# Nanobody variants against a Corynebacterium helix-turn-helix protein

The target is a DNA-binding helix-turn-helix protein from Corynebacterium, or possibly one domain of it: MLNIMGSRSRNDVGAFGKIVAEILNDARLNHNVSQLQLQESTGISQSQLSKQLRGIRAINLDELEAICATLSISVKEVLILAEAKLDATRKA

The starting binder is a 125-residue nanobody: QVQLVESGGGSVQAGGSLRLSCAASGYTGGIVVMGWFRQAPGKEREGVAALAINLGIAYYADSVKGRFTVSLDNAKNTVYLQMNSLKPEDTALYYCAAAERYSYDPLDPDDYDYWGQGTQVTVSA

This is the structural model for those sequences.
Amino acid sequence: MLNIMGSRSRNDVGAFGKIVAEILNDARLNHNVSQLQLQESTGISQSQLSKQLRGIRAINLDELEAICATLSISVKEVLILAEAKLDATRKA
Amino acid sequence: QVQLVESGGGSVQAGGSLRLSCAASGYTGGIVVMGWFRQAPGKEREGVAALAINLGIAYYADSVKGRFTVSLDNAKNTVYLQMNSLKPEDTALYYCAAAERYSYDPLDPDDYDYWGQGTQVTVSA
């Protein structure tokens, strides 16, 4: 019997959040920005950033904006790409 | 209404380098992804590299990772493909392509709206 009560955290990262995390980390790597540089600019600890960018810990809206600002990319463009990727996986 | 013109192809010996250029003209403001594709005789067209131009995210086929670099010059509306450590198996007709929408796989030619005529790259042993 699957025990649903207590088996899922409110902080579990869903498919959309994992896609957003992947896009942000790809952008970070392409811009040659380290997680330490992200920490210095955003105030988010490197330990937290590591989990968030791997899609293990959720990224809230203010954190998303801060990361995008550091990378000089638009939150809107990130979300548009993420929606396109999510739609393709749900149709597969 | 969007025109893509490739240049920079040619012949080079194995281990050499070439830089391809793709100049975009016309109504280019809707383009979000530009990609490079290649087709060798008797083979299917395959994705080589792509750039999500507003996000600065590059994608590469496994066969070219570490050797090829895609980049953008916004002042000229030109995308480049720097090809280093060339191998005979890189010999192909190289196409530039552009898309006005994001897709799941930026190396899938079916997701591109505009195509150049291609530039030949020949790598001799």

The site is mostly helical, and residues are numbered sequentially along each chain. The binder's CDR2 meets target Asp26, Ala27, Asn30, Ile73, Glu77, Val78 and Leu81, while CDR3 meets target Glu77, Ile80, Leu81, Lys85 and Ala88. All structures and binding outcomes here are computed, and none is measured. Every replacement is in the binder and is made on the current lead, initially the starting sequence.

## 1. Tyrosine 102 to arginine

Carrying tyrosine 102 to arginine, the binder forms a far weaker predicted interaction than the current lead. This CDR3 tyrosine hydrogen-bonds to target Glu77 and rests against Ile80 and Leu81. Arginine could in principle pair with the glutamate, but the variant cannot be placed reliably. A flexible, charged chain may be a poor substitute for the ring.

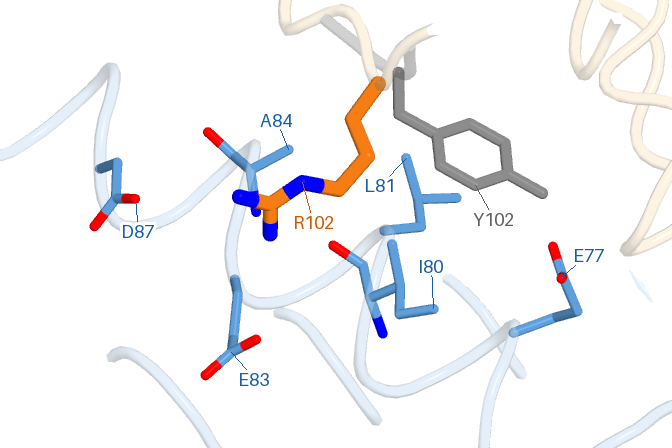
Tyrosine 102 to arginine, laid onto the earlier pose, with the old side chain gray, the new one orange and target residues including Glu77, Ile80 and Leu81 blue. Throughout, dashed lines are the polar contacts of just the one model drawn; the text goes by what most predictions agree on, which may be fewer bonds.

## 2. Aspartate 111 to asparagine

The bottom line on aspartate 111 to asparagine is improved predicted binding. Neither residue holds a steady target contact from this CDR3 position. The replacement removes a negative charge, but the contacts do not explain the gain. This variant becomes the current lead.

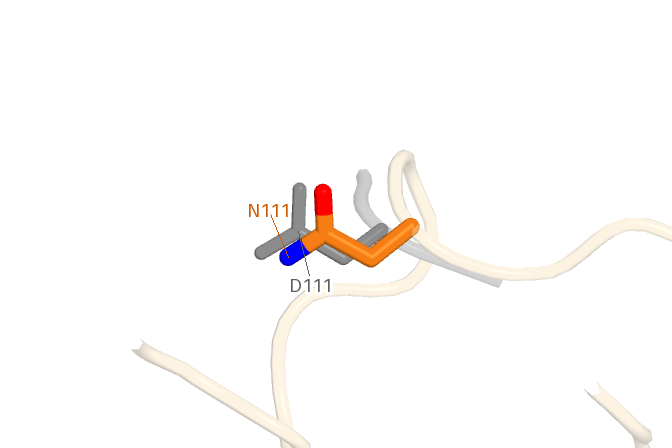
Aspartate 111 to asparagine, with no target residue close enough to draw.

## 3. Alanine 52 to leucine

Following alanine 52 to leucine, the binder is predicted to bind more strongly. The CDR2 alanine has no steady contact, whereas leucine reaches target Leu81, probably extending the hydrophobic cover that binder Leu55 and Tyr102 already give it. Leu52 joins Asn111 in the current lead.

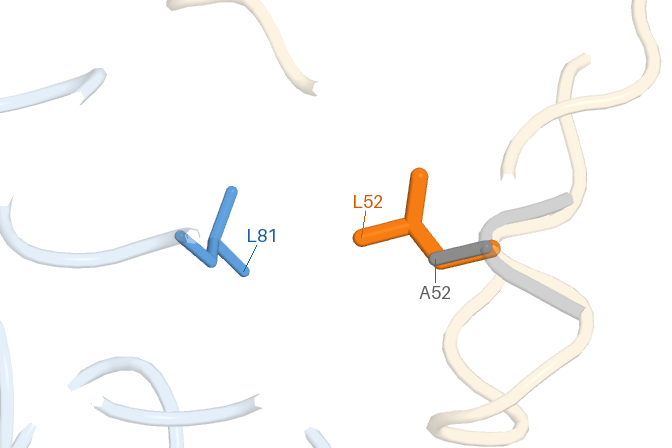
Alanine 52 to leucine, beside target Leu81.

## 4. Methionine 34 to leucine

With methionine 34 to leucine, the modelled binder appears to bind about as tightly. This CDR1 position stays hydrophobic and has no lasting target contact in either form. The current lead keeps Met34.

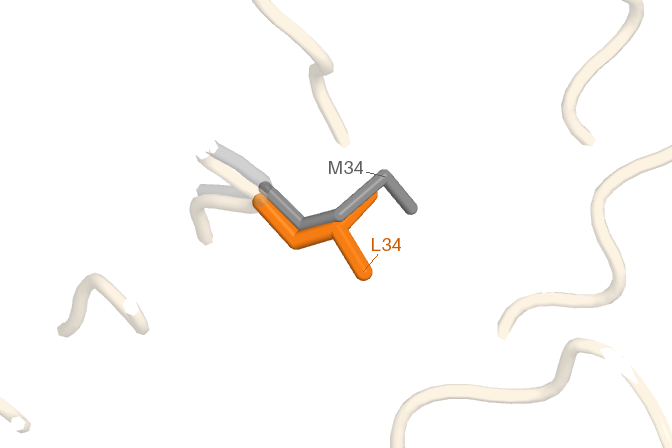
Methionine 34 to leucine, with no target residue within drawing range.

## 5. Valine 32 to lysine and asparagine 54 to lysine

Swap in valine 32 to lysine and asparagine 54 to lysine, and the nanobody ends up a stronger predicted binder. In CDR1, Val32 only grazes target Glu77, while Lys32 forms a salt bridge with it. In CDR2, Lys54 lies against the same glutamate, as Asn54 does. Positive charge plausibly suits this acidic spot, though neither replacement can be credited alone. Both enter the current lead.

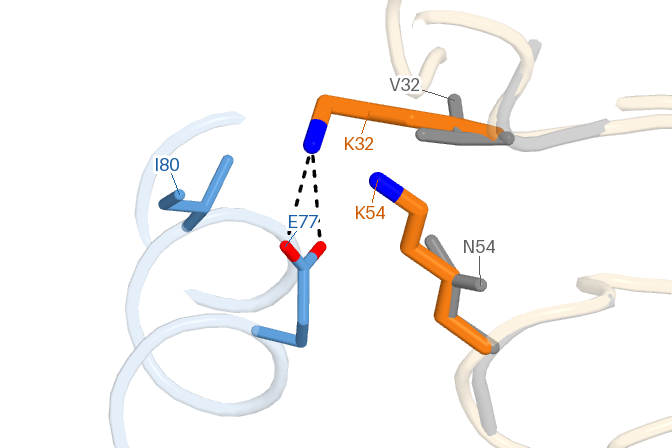
Valine 32 to lysine and asparagine 54 to lysine, near target Glu77 and Ile80.

## 6. Tyrosine 102 to tryptophan

As for tyrosine 102 to tryptophan, the binder is expected to bind much more loosely. No dependable pose emerges. Tryptophan is aromatic but bulkier, with its hydrogen-bond donor elsewhere, so it may be unable to serve target Glu77, Ile80 and Leu81 together.

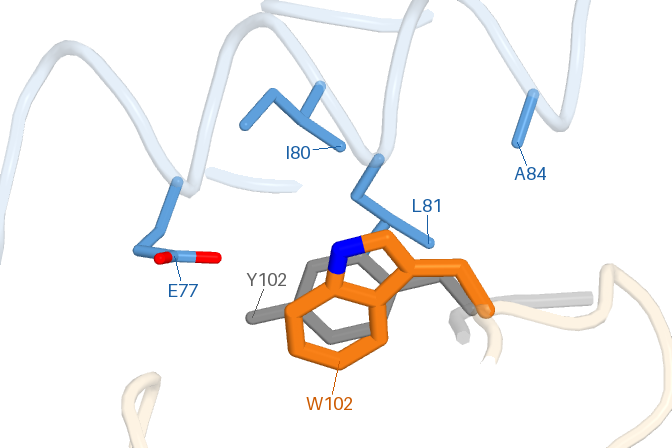
Tyrosine 102 to tryptophan, with target Glu77, Ile80, Leu81 and Ala84.

## 7. Tyrosine 102 to phenylalanine

Carrying tyrosine 102 to phenylalanine, the binder forms a much weaker modelled interaction than the current lead. The ring still sits against target Ile80 and Leu81, but the hydrogen bond to Glu77 disappears, and binder Tyr104 loses touch with target Lys85. Only a hydroxyl has been removed, which suggests that this group helps anchor CDR3.

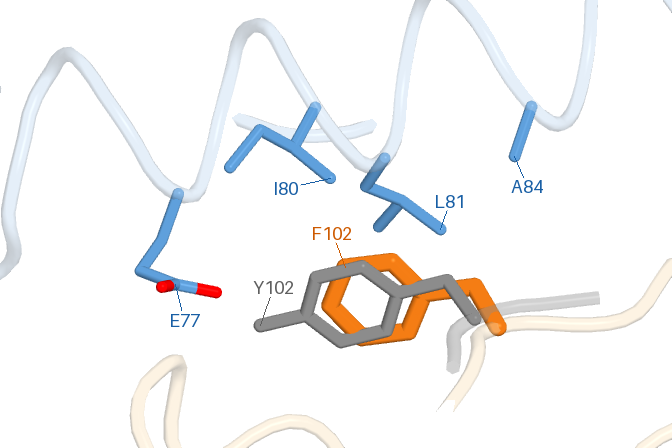
Tyrosine 102 to phenylalanine, with target Glu77, Ile80, Leu81 and Ala84.

## 8. Isoleucine 57 to proline

For isoleucine 57 to proline, the bottom line is far poorer predicted binding. Proline keeps isoleucine's contacts with target Asp26 and Ala27 and adds Asn30. However, the backbone hydrogen bond to target Asn30 moves from binder Ala58 to Gly56, and binder Leu52 leaves target Leu81. Proline's constrained backbone probably reshapes CDR2 at a cost the new contacts cannot repay.

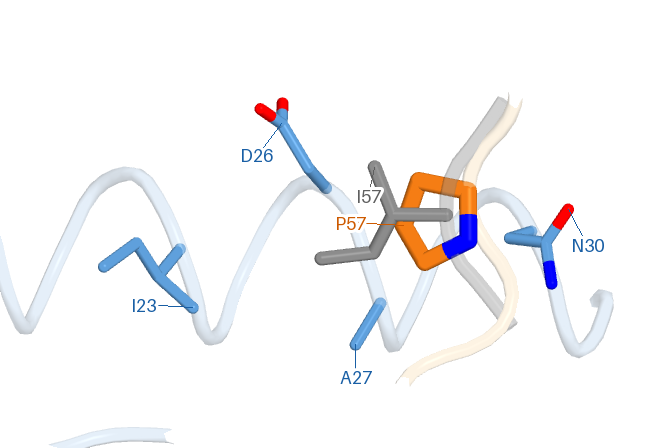
Isoleucine 57 to proline, with target Ile23, Asp26, Ala27 and Asn30.

## 9. Leucine 52 to valine and tyrosine 102 to asparagine

Following leucine 52 to valine and tyrosine 102 to asparagine, the binder is predicted to bind far more weakly. Its placement becomes uncertain. Both original side chains touch target Leu81 and both successors are shorter, so lost hydrophobic cover is a plausible cause, as is a lost bond to target Glu77. The two effects cannot be separated.

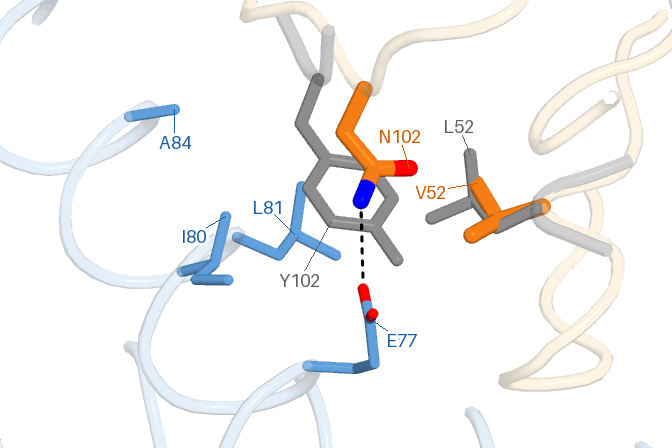
Leucine 52 to valine and tyrosine 102 to asparagine, with target Glu77, Ile80, Leu81 and Ala84.

## 10. Tyrosine 59 to isoleucine

With tyrosine 59 to isoleucine, the binder appears in the prediction to hold on about as tightly. The CDR2 tyrosine only brushes target Asp26 and Lys85, and isoleucine makes no steady contact, so these fringe contacts seem to contribute little. The current lead retains Tyr59.

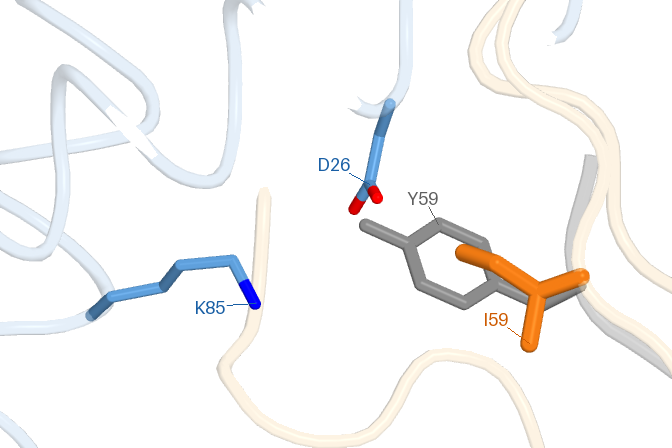
Tyrosine 59 to isoleucine, near target Asp26 and Lys85.

## 11. Leucine 52 to valine and lysine 54 to leucine

Swap in leucine 52 to valine and lysine 54 to leucine, and the result is a much weaker predicted binder. Val52 no longer reaches target Leu81. Leu54 still touches target Glu77, but offers a nonpolar surface where there was a complementary charge. Either change, or both, could account for the drop.

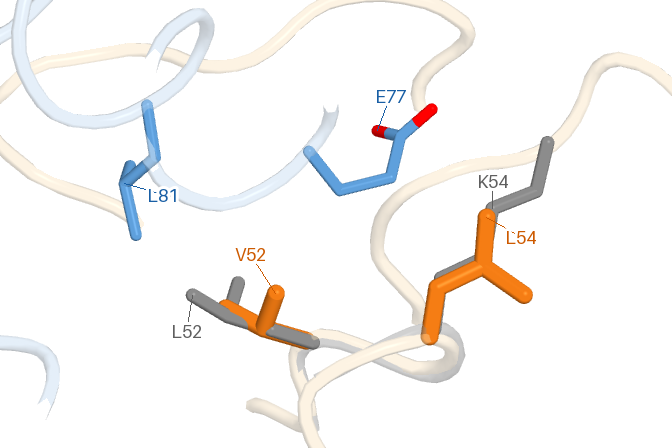
Leucine 52 to valine and lysine 54 to leucine, with target Glu77 and Leu81.

## 12. Leucine 55 to phenylalanine and tyrosine 102 to histidine

As for leucine 55 to phenylalanine and tyrosine 102 to histidine, the binder is expected to bind far more loosely. No convincing arrangement is found. In the current lead, Leu55 nestles among target Ile73, Glu77, Val78 and Leu81, where phenylalanine may be too large. Histidine may also fall short of tyrosine's reach to target Glu77, so neither replacement is singled out.

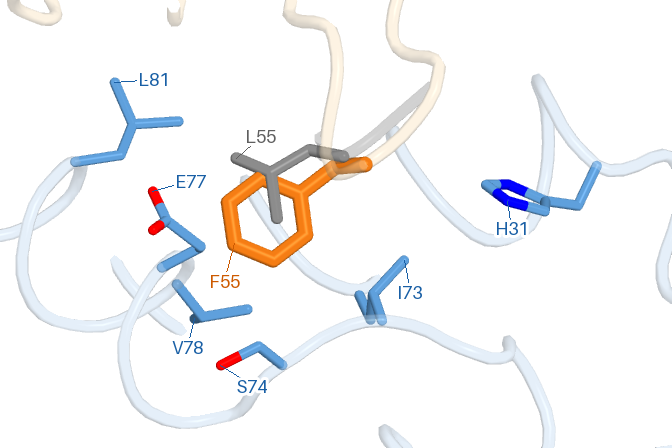
Leucine 55 to phenylalanine, laid onto the earlier pose, with target residues including Ile73, Glu77, Val78 and Leu81.

## 13. Glycine 56 to aspartate

Carrying glycine 56 to aspartate, the binder forms a far weaker computed interaction than the current lead. Glycine skims target Asn30 and His31, whereas aspartate presses against His31. That closer contact does not explain the loss. This stretch of CDR2 may need glycine's backbone freedom, or may tolerate a negative charge poorly.

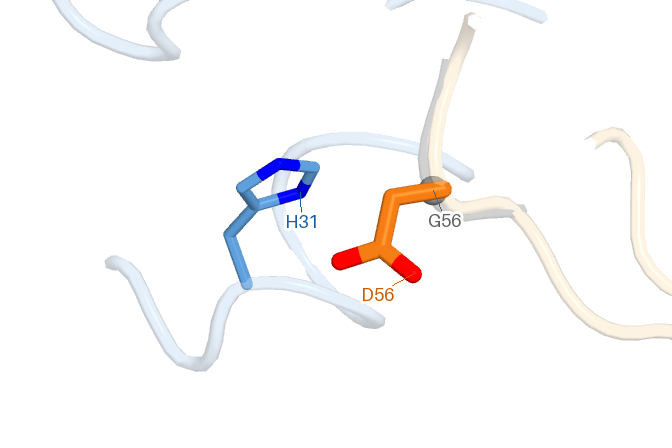
Glycine 56 to aspartate, beside target His31.

## 14. Leucine 52 to methionine and isoleucine 57 to tyrosine

The bottom line on leucine 52 to methionine and isoleucine 57 to tyrosine is much poorer predicted binding. The variant has no trustworthy pose. Tyrosine may crowd target Asp26 and Ala27, where isoleucine fits, and flexible methionine may cover target Leu81 less well than leucine. Their separate contributions are unknown.

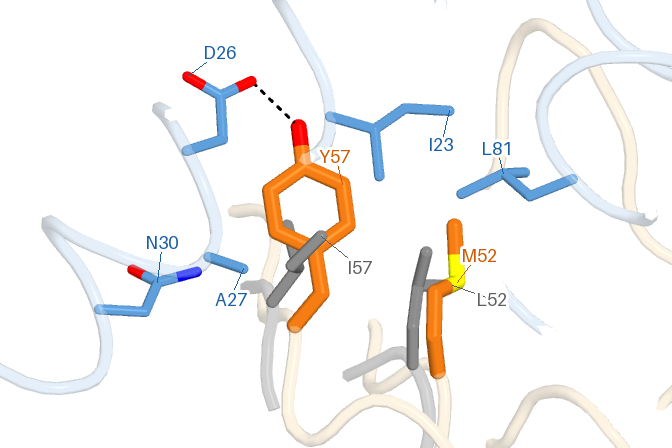
Leucine 52 to methionine and isoleucine 57 to tyrosine, with target Ile23, Asp26, Ala27, Asn30 and Leu81.

## 15. Tyrosine 102 to methionine

Following tyrosine 102 to methionine, the binder is predicted to bind much more weakly. Methionine touches target Glu77, Ile80 and Leu81, but lacks tyrosine's hydrogen bond to the glutamate. As with phenylalanine, nonpolar contact alone seems insufficient.

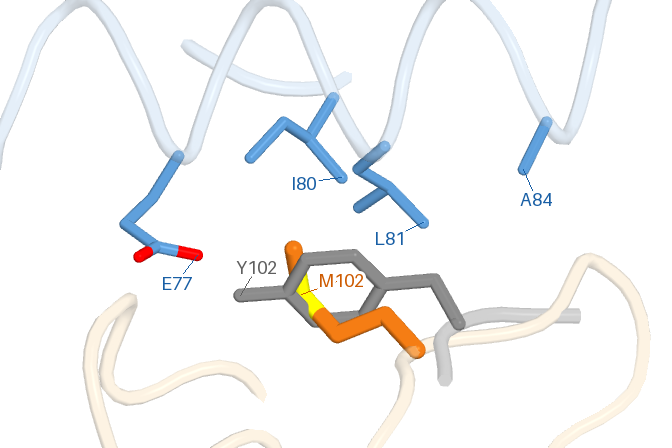
Tyrosine 102 to methionine, with target Glu77, Ile80, Leu81 and Ala84.

## 16. Leucine 55 to lysine and isoleucine 57 to tyrosine

With leucine 55 to lysine and isoleucine 57 to tyrosine, the modelled binder appears to bind far less tightly. Its position on the target is unresolved. Despite nearby target Glu77, lysine would bring a charge among hydrophobic Ile73, Val78 and Leu81. Tyrosine may again crowd target Asp26 and Ala27, and neither replacement is tested alone.

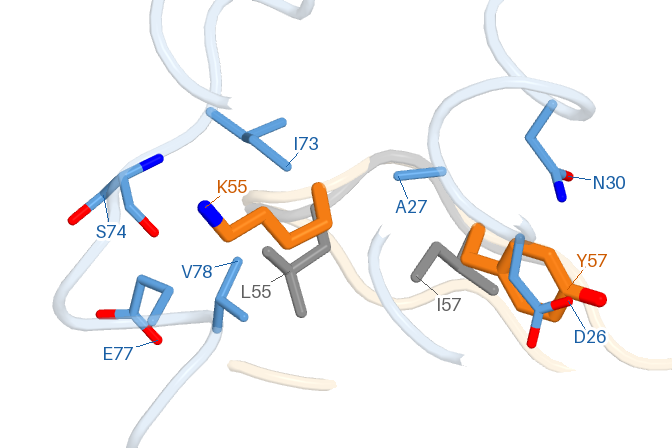
Leucine 55 to lysine and isoleucine 57 to tyrosine, laid onto the earlier pose, with target residues including Asp26, Ala27, Ile73, Glu77 and Val78.

## The best design and what the target wants

The best design is variant 5, which carries Lys32, Leu52, Lys54 and Asn111: QVQLVESGGGSVQAGGSLRLSCAASGYTGGIKVMGWFRQAPGKEREGVAALLIKLGIAYYADSVKGRFTVSLDNAKNTVYLQMNSLKPEDTALYYCAAAERYSYDPLDPDNYDYWGQGTQVTVSA

Its interface is modelled with confidence, and its predicted binding is far better than that of the starting nanobody.

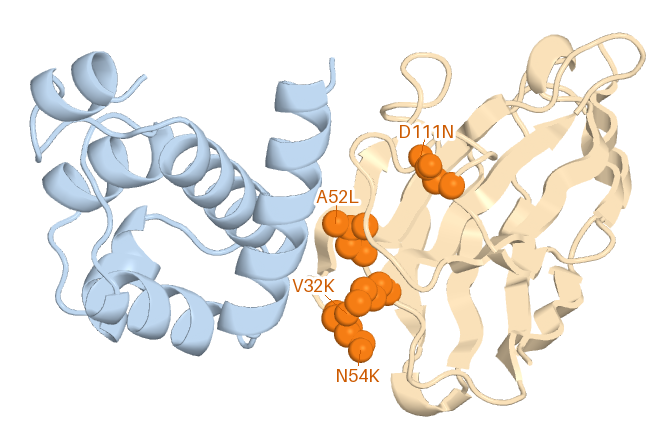
The final complex, with the target pale blue, the binder pale orange and side chains that differ from the start as orange spheres.

The predictions favor a binder that covers the target's hydrophobic patch around Leu81 while giving Glu77 polar partners. Binder position 102 calls for tyrosine, whose ring meets target Ile80 and Leu81 while its hydroxyl bonds to Glu77. Leucines at binder positions 52 and 55 fill out the patch, and lysines at 32 and 54, favored as a pair, flank the glutamate.

On one side, binder Ile57 rests against target Asp26 and Ala27, and the backbone of binder Ala58 bonds to target Asn30. On the other, binder Tyr104 covers target Lys85 and Ala88. Asparagine is favored over aspartate at binder position 111 for reasons the contacts do not show, while positions 34 and 59 tolerate the replacements tried.

The predictions argue against replacing binder Tyr102, or placing aspartate at 56 or proline at 57. Valine or methionine at 52, leucine at 54, phenylalanine or lysine at 55 and tyrosine at 57 also look unfavorable, although they appear only in paired replacements.